Reading a minibinder's interface with an AraC-type domain

We start with a helical minibinder of 93 residues that lays its fourth helix across the strands of its target, while its first and fifth helices reach the neighbouring surface. The target is an AraC-type arabinose-binding/dimerisation domain-containing protein from Loigolactobacillus, and our sequence may cover just one domain. Every structure and binding outcome here is computed, and none is measured.

The target: MKILLANDRLDTQAEPLLKEKKQVITHLHLAGQTVIPMQKSAMTVTVVPVHGRVVFATANDKTEIYPGKVVVMLPNEAHRLEALEDSDVIMIHYKLAE

The starting binder: SSSYFKKYRNDPGYKLALSLYKKLYKELKKAYENGDKKKFKKILRKYKKIFKKNAKKLGRFYPSIYLLVGTVDDDDVDPDALIENLSNFLKQQ

Predicted structure:
């Protein structure tokens, strides 16, 4: 069992929680109005909001995410994030077994 | 997206981010075009350290940098994918 703890006093806006070849877990602490411009990953990406509210957009869709509303992106799906207020997000980049 | 970056065009964190992205892209693309995989990895490791050292100065522009390069394994990087991501990022500026 590995226990990972997001820093609630993070003085930057990103920190690693886990870095392995098949799985990377990142805590983003986004100040309100921060935009992460459109980008993509070769991995599957799960985005778990834990505080605040974030606009999550793909090429074709746009939604707001907040605690309890999770999005999953397939490999190479381009995505953009915009924090509507101070927000904390766990991003999980991982490879699915084939 | 362009209005967000225009708003911050004079922000020191934005200027630093853009400068470092352009330098990273130029150095990686040269190594990529030369087929020099070892140099490509060395450049990536170099800039990961530079970004981390400057995380506070980069401010709100650090998370996007971290997601583009910090989540990438130095020894298992796909050069085509990284070059494409950096090029697309710069086009949005």
């Amino acid at each position: 069992m590995k226990i990972l703890l997001a820093n609630d006093r993070l003085d930057t806006q990103a920190e690693p929680l886990l870095k392995e070849k098949k799985q990377v877990i990142t805590h983003l602490h986004l100040a309100g109005q921060t935009v992460i411009p459109m980008q993509k990953s070769a991995m599957t990406v799960t985005v778990v909001p834990v505080h605040g509210r974030v606009v999550f957009a793909t090429a074709n869709d746009k939604t707001e995410i907040y605690p309890g509303k999770v999005v999953v992106m397939l490999p190479n799906e381009a995505h953009r994030l915009e924090a509507l207020e101070d927000s904390d997000v766990i991003m999980i980049h991982y490879k699915l077994a084939e | 997206s362009s209005s967000y970056f225009k708003k911050y065009r004079n922000d020191p964190g934005y200027k630093l981010a853009l400068s470092l992205y352009k330098k990273l892209y130029k150095e990686l693309k040269k190594a990529y075009e030369n087929g020099d995989k070892k140099k490509f990895k060395k450049i990536l490791r170099k800039y990961k350290k530079i970004f981390k050292k400057n995380a506070k100065k980069l401010g709100r522009f650090y998370p996007s940098i971290y997601l583009l390069v910090g989540t990438v394994d130095d020894d298992d990087v796909d050069p085509d994918a990284l070059i494409e991501n950096l090029s697309n990022f710069l086009k949005q500026q």

In the middle of the interface, binder P63, Y66 and L67 cover a largely nonpolar patch that includes target A14, L28, L30, I36 and M91. To one side, binder F5 and F89 both lean on target P37. Around the rim, binder K56, D76 and E84 form salt bridges with target D11, K95 and K40, respectively. Each mutant is built on the best design so far, the incumbent, and compared with it. Changes always refer to the binder.

We begin with R60N+Y66E+Q92L, which is predicted to be strongly deleterious. In the incumbent, R60 and Q92 hydrogen bond to the target backbone at G32 and M38, and Y66 covers target A14, P16 and T26. The mutant cannot be placed reliably, so its contacts are unknown. A carboxylate on that largely nonpolar patch may be costly, but we cannot separate the three changes.

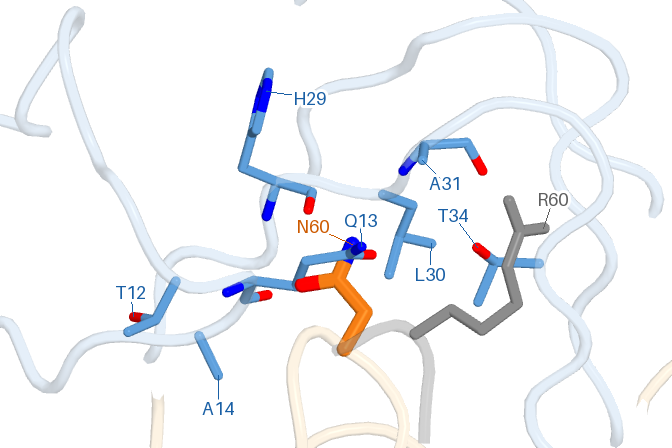
R60N overlaid on the earlier design's pose, with the old side chain gray, the new one orange, and target residues including Q13, L30 and T34 blue. Throughout, dashed lines are the polar contacts of just the one model drawn; a bond that most other predictions lack is treated as absent in the text.

With L24I, predicted binding is essentially unchanged. Neither leucine nor isoleucine at this helix 2 position keeps a contact with the target, and the binder seems to tolerate the swap. We stay with the starting design.

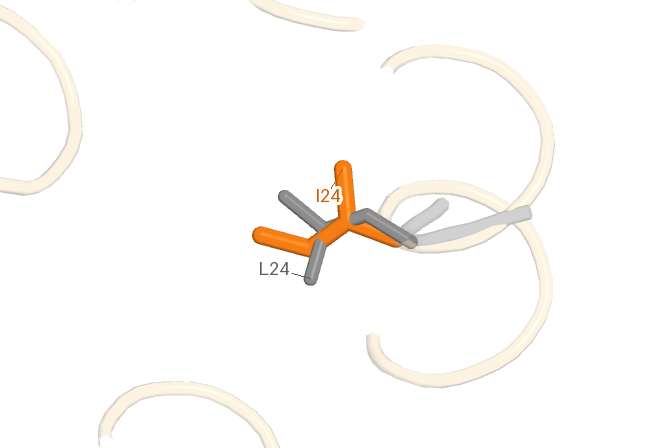
L24I, with no target residue near enough to draw.

F89D comes out ahead in the prediction. This helix 5 position gives up its ring against target P37 and hydrogen bonds to target Q39 instead. Binder S64 also gains a backbone hydrogen bond with that glutamine, while binder N85 loses its bond to the backbone of target K40. Satisfying the glutamine's amide plausibly repays the lost packing. This mutant becomes the incumbent.

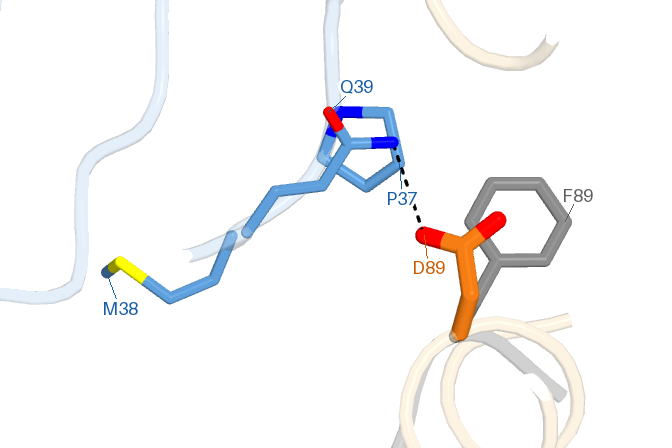
F89D beside target P37, M38 and Q39.

Y4W+A55G is expected to hurt. In helix 1, tryptophan still lies against target T34 and V35, but its hydrogen bond moves from the backbone of V35 to that of Q33. In helix 3, glycine all but loses alanine's contact with target T12, although binder Y62 now reaches that residue. The shifted bond could be responsible, as could glycine's tendency to loosen a helix. We keep neither change.

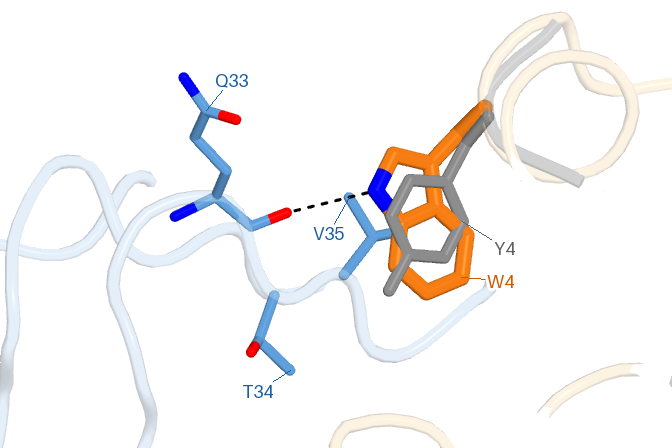
Y4W beside target Q33, T34 and V35.

S1D+F51I is predicted to be beneficial. The N-terminal serine only grazes target R80, whereas aspartate rests against it and forms a salt bridge. Position 51, in helix 3, has no lasting target contact before or after. Elsewhere, binder Y62, D89 and Q92 gain packing with target T12, Q39 and P37, respectively. The charge pair is the most visible explanation, though I51 could act through the fold. Both changes join F89D in the incumbent.

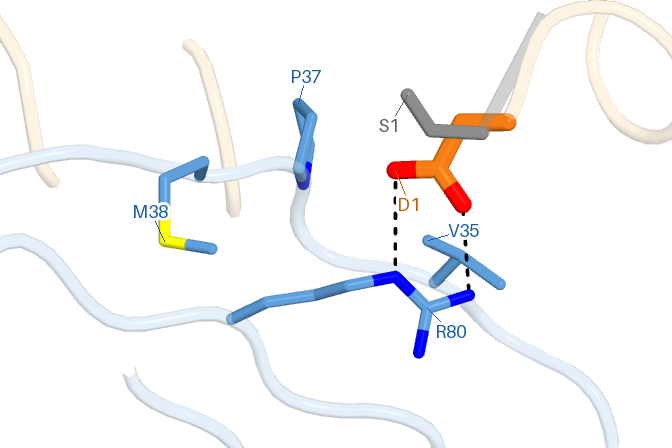
S1D with target V35, P37, M38 and R80.

Predicted binding is reduced by F5N. The helix 1 phenylalanine sits on target P37, and asparagine lets that contact go. Aromatic faces pair well with proline rings, and a new hydrogen bond from binder K7 to target Q33 apparently does not make up the loss. F5 stays.

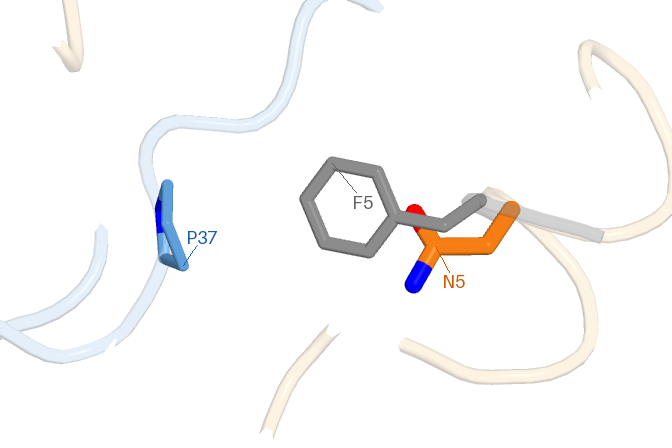
F5N next to target P37.

Y62T+D76E+E84K comes out far behind in the prediction. The incumbent has Y62 against target T12 and A14, D76 paired with target K95, and E84 paired with target K40. The mutant has no dependable pose to inspect. Putting a lysine opposite a lysine is an obvious suspect, but the lost ring and the longer acid may also matter.

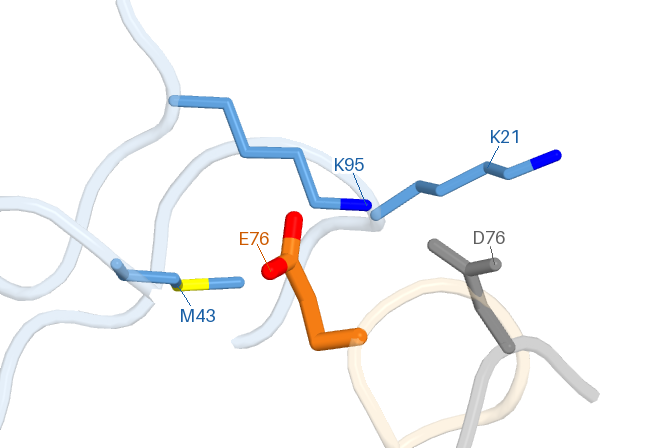
D76E overlaid on the earlier design's pose, with target K21, M43 and K95.

Y62F+D73P+E84H is expected to hurt badly. Phenylalanine preserves the contacts with target T12 and A14. The loop proline presses against target K21, which aspartate only brushes, and histidine touches target K40 without the salt bridge. Removing two acids near target lysines may be the cost, or proline may distort the loop. Extra packing elsewhere, including binder T71 on target H93, does not rescue the mutant.

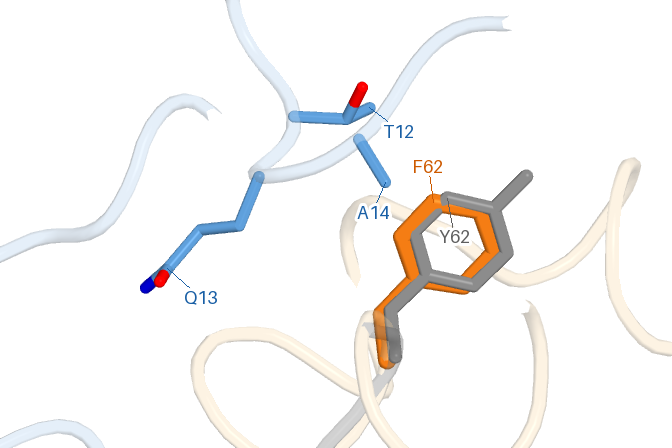
Y62F beside target T12, Q13 and A14.

The reversion D89F is predicted to be deleterious. The ring returns to target P37, but the hydrogen bonds from binder positions 89 and 64 to target Q39 disappear, as does the one from binder Q92 to the backbone of target M38. In this setting the polar network seems worth more than the ring, and the incumbent keeps D89.

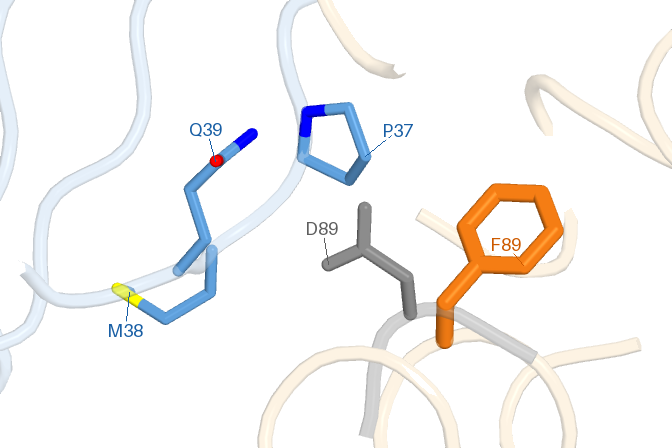
D89F with target P37, M38 and Q39.

With L67E, predicted binding is reduced. This central helix 4 leucine nestles among target L28, I36 and M91. Glutamate still reaches L28 and M91 and even hydrogen bonds to target H93, but it loses I36. Burying a charge means stripping away its water, and the new bond probably cannot pay for that. We retain leucine.

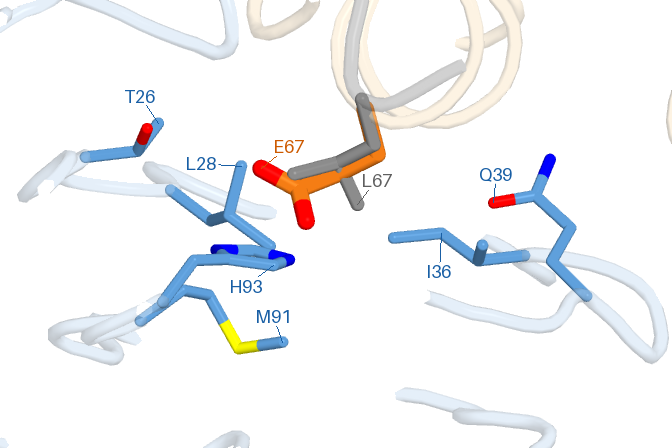
L67E among target L28, I36, M91 and H93.

Y4L comes out far behind in the prediction. Leucine still touches target V35, but it has no hydroxyl to bond with that residue's backbone. Its neighbours suffer too: binder D1 loses its salt bridge to target R80, and binder F5 comes off target P37. We can infer that the tyrosine helps position the whole N-terminal segment, and it stays.

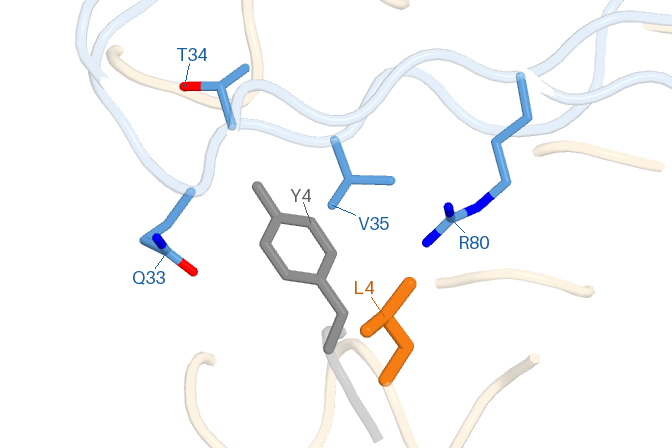
Y4L with target Q33, T34, V35 and R80.

D1N is expected to hurt. Asparagine hydrogen bonds to target R80 and touches target P37, but the salt bridge is gone. Because the two side chains are so close in size, this is a fairly clean test of charge, and it suggests that the arginine prefers an acidic partner. D1 remains.

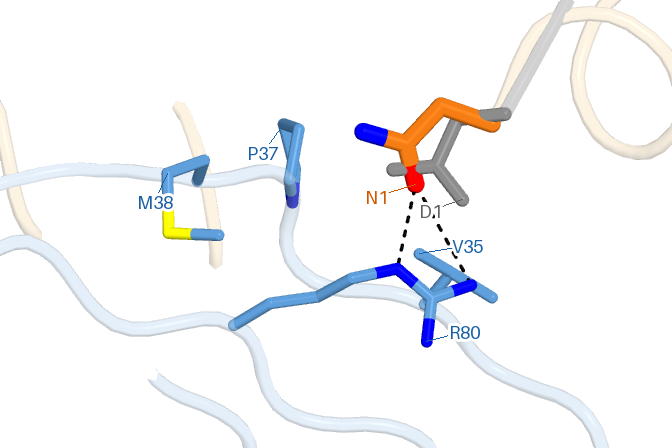
D1N near target V35, P37, M38 and R80.

Predicted binding is reduced with E84W. The helix 5 glutamate's salt bridge to target K40 gives way to a large ring lying on target Q39 and K40. Nearby contacts reshuffle: binder N88 gains a bond to the backbone of target M38, while binder D89 and Q92 lose some packing. Added bulk appears to be a poor substitute for the charge pair, so we keep E84.

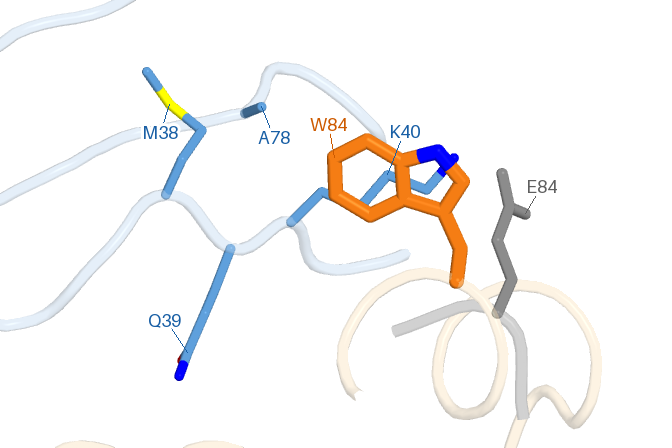
E84W beside target M38, Q39 and K40.

R60T is predicted to be deleterious. From the loop before helix 4, arginine reaches the backbone of target G32 with a hydrogen bond and lies along target T34. Threonine merely skims target Q13 and T34, probably because it is too short to span the gap. The incumbent stands.

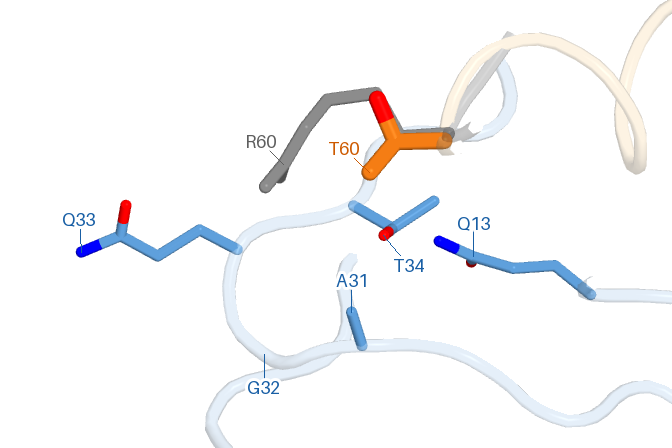
R60T with target Q13, G32, Q33 and T34.

For R60E+L67P+D76L, predicted binding is greatly reduced. These changes replace the arginine that bonds to target G32, the leucine on the central nonpolar patch, and the acid paired with target K95. No trustworthy pose emerges. Proline may well disrupt helix 4, but any of the three could contribute, and none is kept.

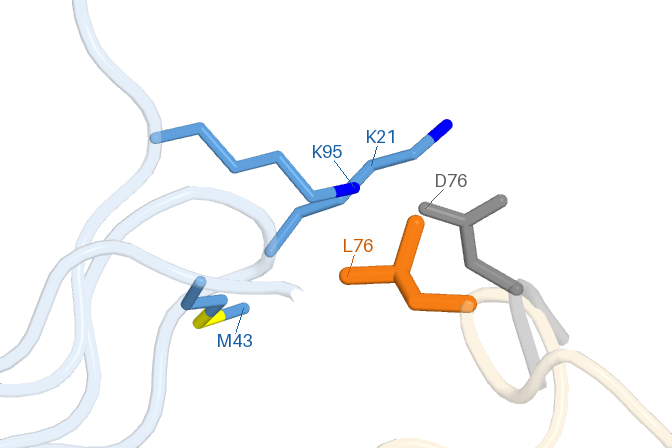
D76L overlaid on the earlier design's pose, with target K21, M43 and K95.

L68I+A81V+D89F is expected to help. In helix 4, isoleucine settles against target Q39, which leucine hardly reaches. In helix 5, valine meets target K40 and S41, where alanine makes no regular contact. F89 returns to target P37, again at the expense of hydrogen bonds to target Q39 and M38. Since D89F alone comes out behind on this same incumbent, the gain presumably depends on I68, V81 or both. Closer packing along this target loop may make the polar network dispensable. All three changes are carried forward.

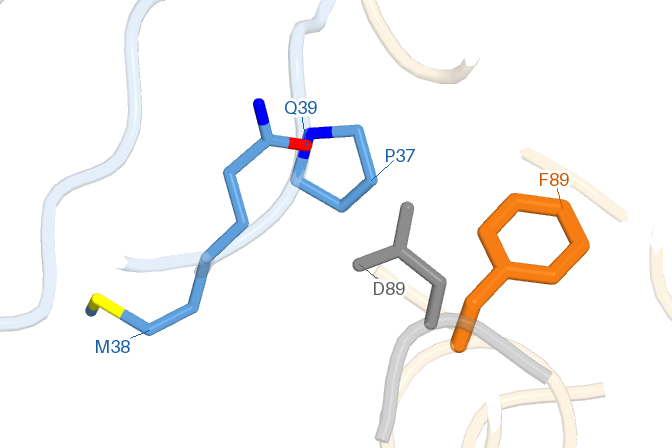
D89F in the triple mutant, beside target P37, M38 and Q39.

F5V comes out behind in the prediction. Valine fails to hold the ring's contact with target P37, and binder S64 slips off that proline too, although binder R60 and Q92 regain bonds to the target backbone. Taken with F5N, this suggests that being nonpolar is not enough here, and that the position needs phenylalanine's reach and broad face. We keep F5.

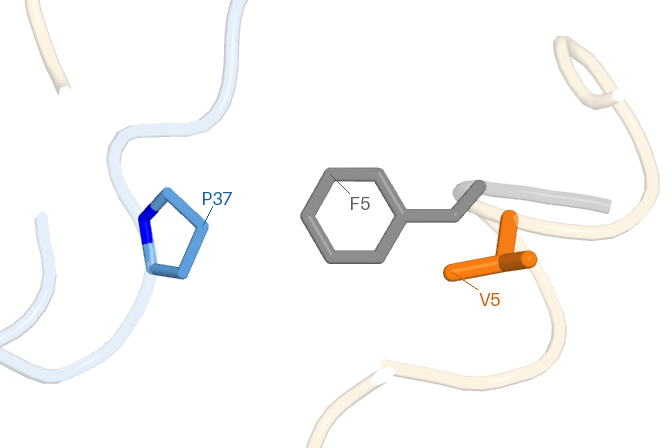
F5V next to target P37.

Y4Q+Y66W+E84L is predicted to be strongly deleterious. Tryptophan adds target P16 and K19 to the tyrosine's contacts with target A14 and T26. However, glutamine scarcely reaches target V35, leucine touches target K40 without a charge to offer, and binder D1 loses target R80. These losses echo the single changes at positions 4 and 84, so we cannot judge W66 on its own.

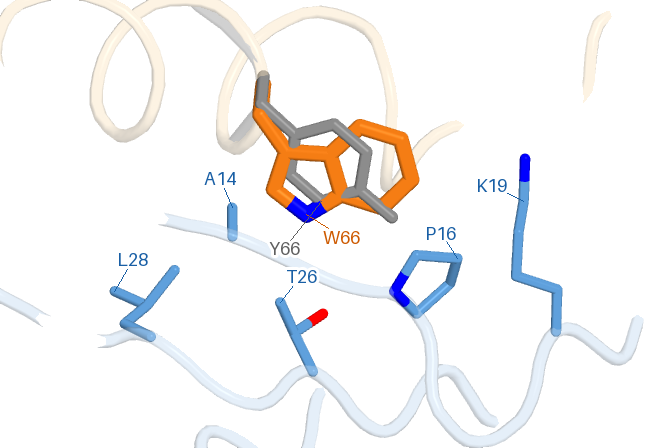
Y66W among target A14, P16, K19, T26 and L28.

With F5H+G70P+D76N, predicted binding is sharply reduced. Histidine does not maintain the contact with target P37. Proline removes glycine's backbone hydrogen bond to target K19, and neighbouring binder T71 leaves target V24, consistent with a disturbed helix 4. Asparagine touches target K21 in place of the salt bridge to target K95. Each change gives up an interaction, so the blame cannot be assigned to one, and the incumbent holds.

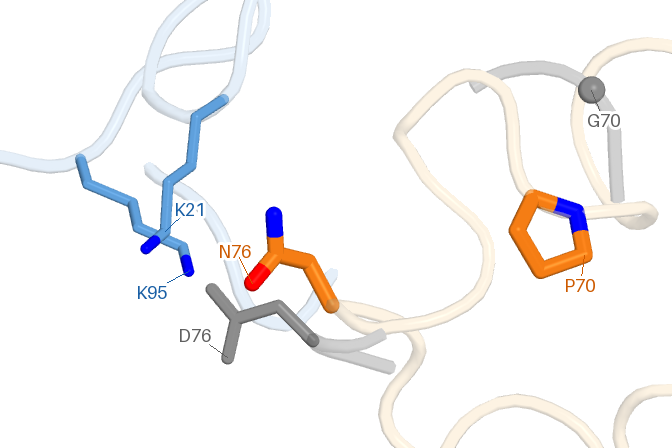
D76N and G70P with target K21 and K95.

The best design overall is therefore S1D+F51I+L68I+A81V, with position 89 back at its original phenylalanine. It comes out far ahead of the start in the prediction, and its interface is modelled with confidence.

Its sequence: DSSYFKKYRNDPGYKLALSLYKKLYKELKKAYENGDKKKFKKILRKYKKIIKKNAKKLGRFYPSIYLIVGTVDDDDVDPDVLIENLSNFLKQQ

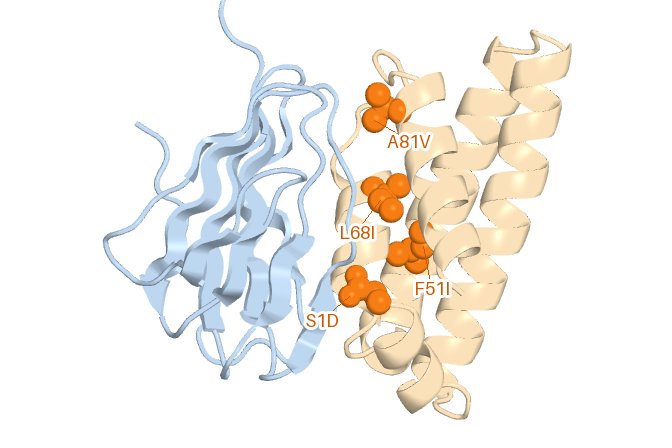
The whole final complex, with the target pale blue, the binder pale orange, and side chains that differ from the start as orange spheres.

So what does this target want from a binder? The predictions favor a nonpolar centre on an intact helix 4, with L67 on target L28, I36 and M91, flanked by binder Y62, P63 and Y66, and with G70 close enough to bond to target K19. In helix 1 they favor tyrosine at position 4, bonded to the backbone of target V35, and phenylalanine at position 5, against target P37. Arginine fares better than threonine at binder position 60, though its contacts come and go.

At the rim, the predictions favor acids facing the target's basic residues: D1 for target R80 and E84 for target K40. Binder D73 and D76 pair likewise with target K21 and K95, although neither is tested alone. Along the target loop from P37 to S41, they favor the branched pair I68 and V81 alongside F89, or aspartate at 89 when that pair is absent. They argue against burying a charge in the centre, shrinking the helix 1 aromatics, and trading a rim salt bridge for bulk. On the weaker evidence of combined changes, they also argue against adding prolines within helix 4.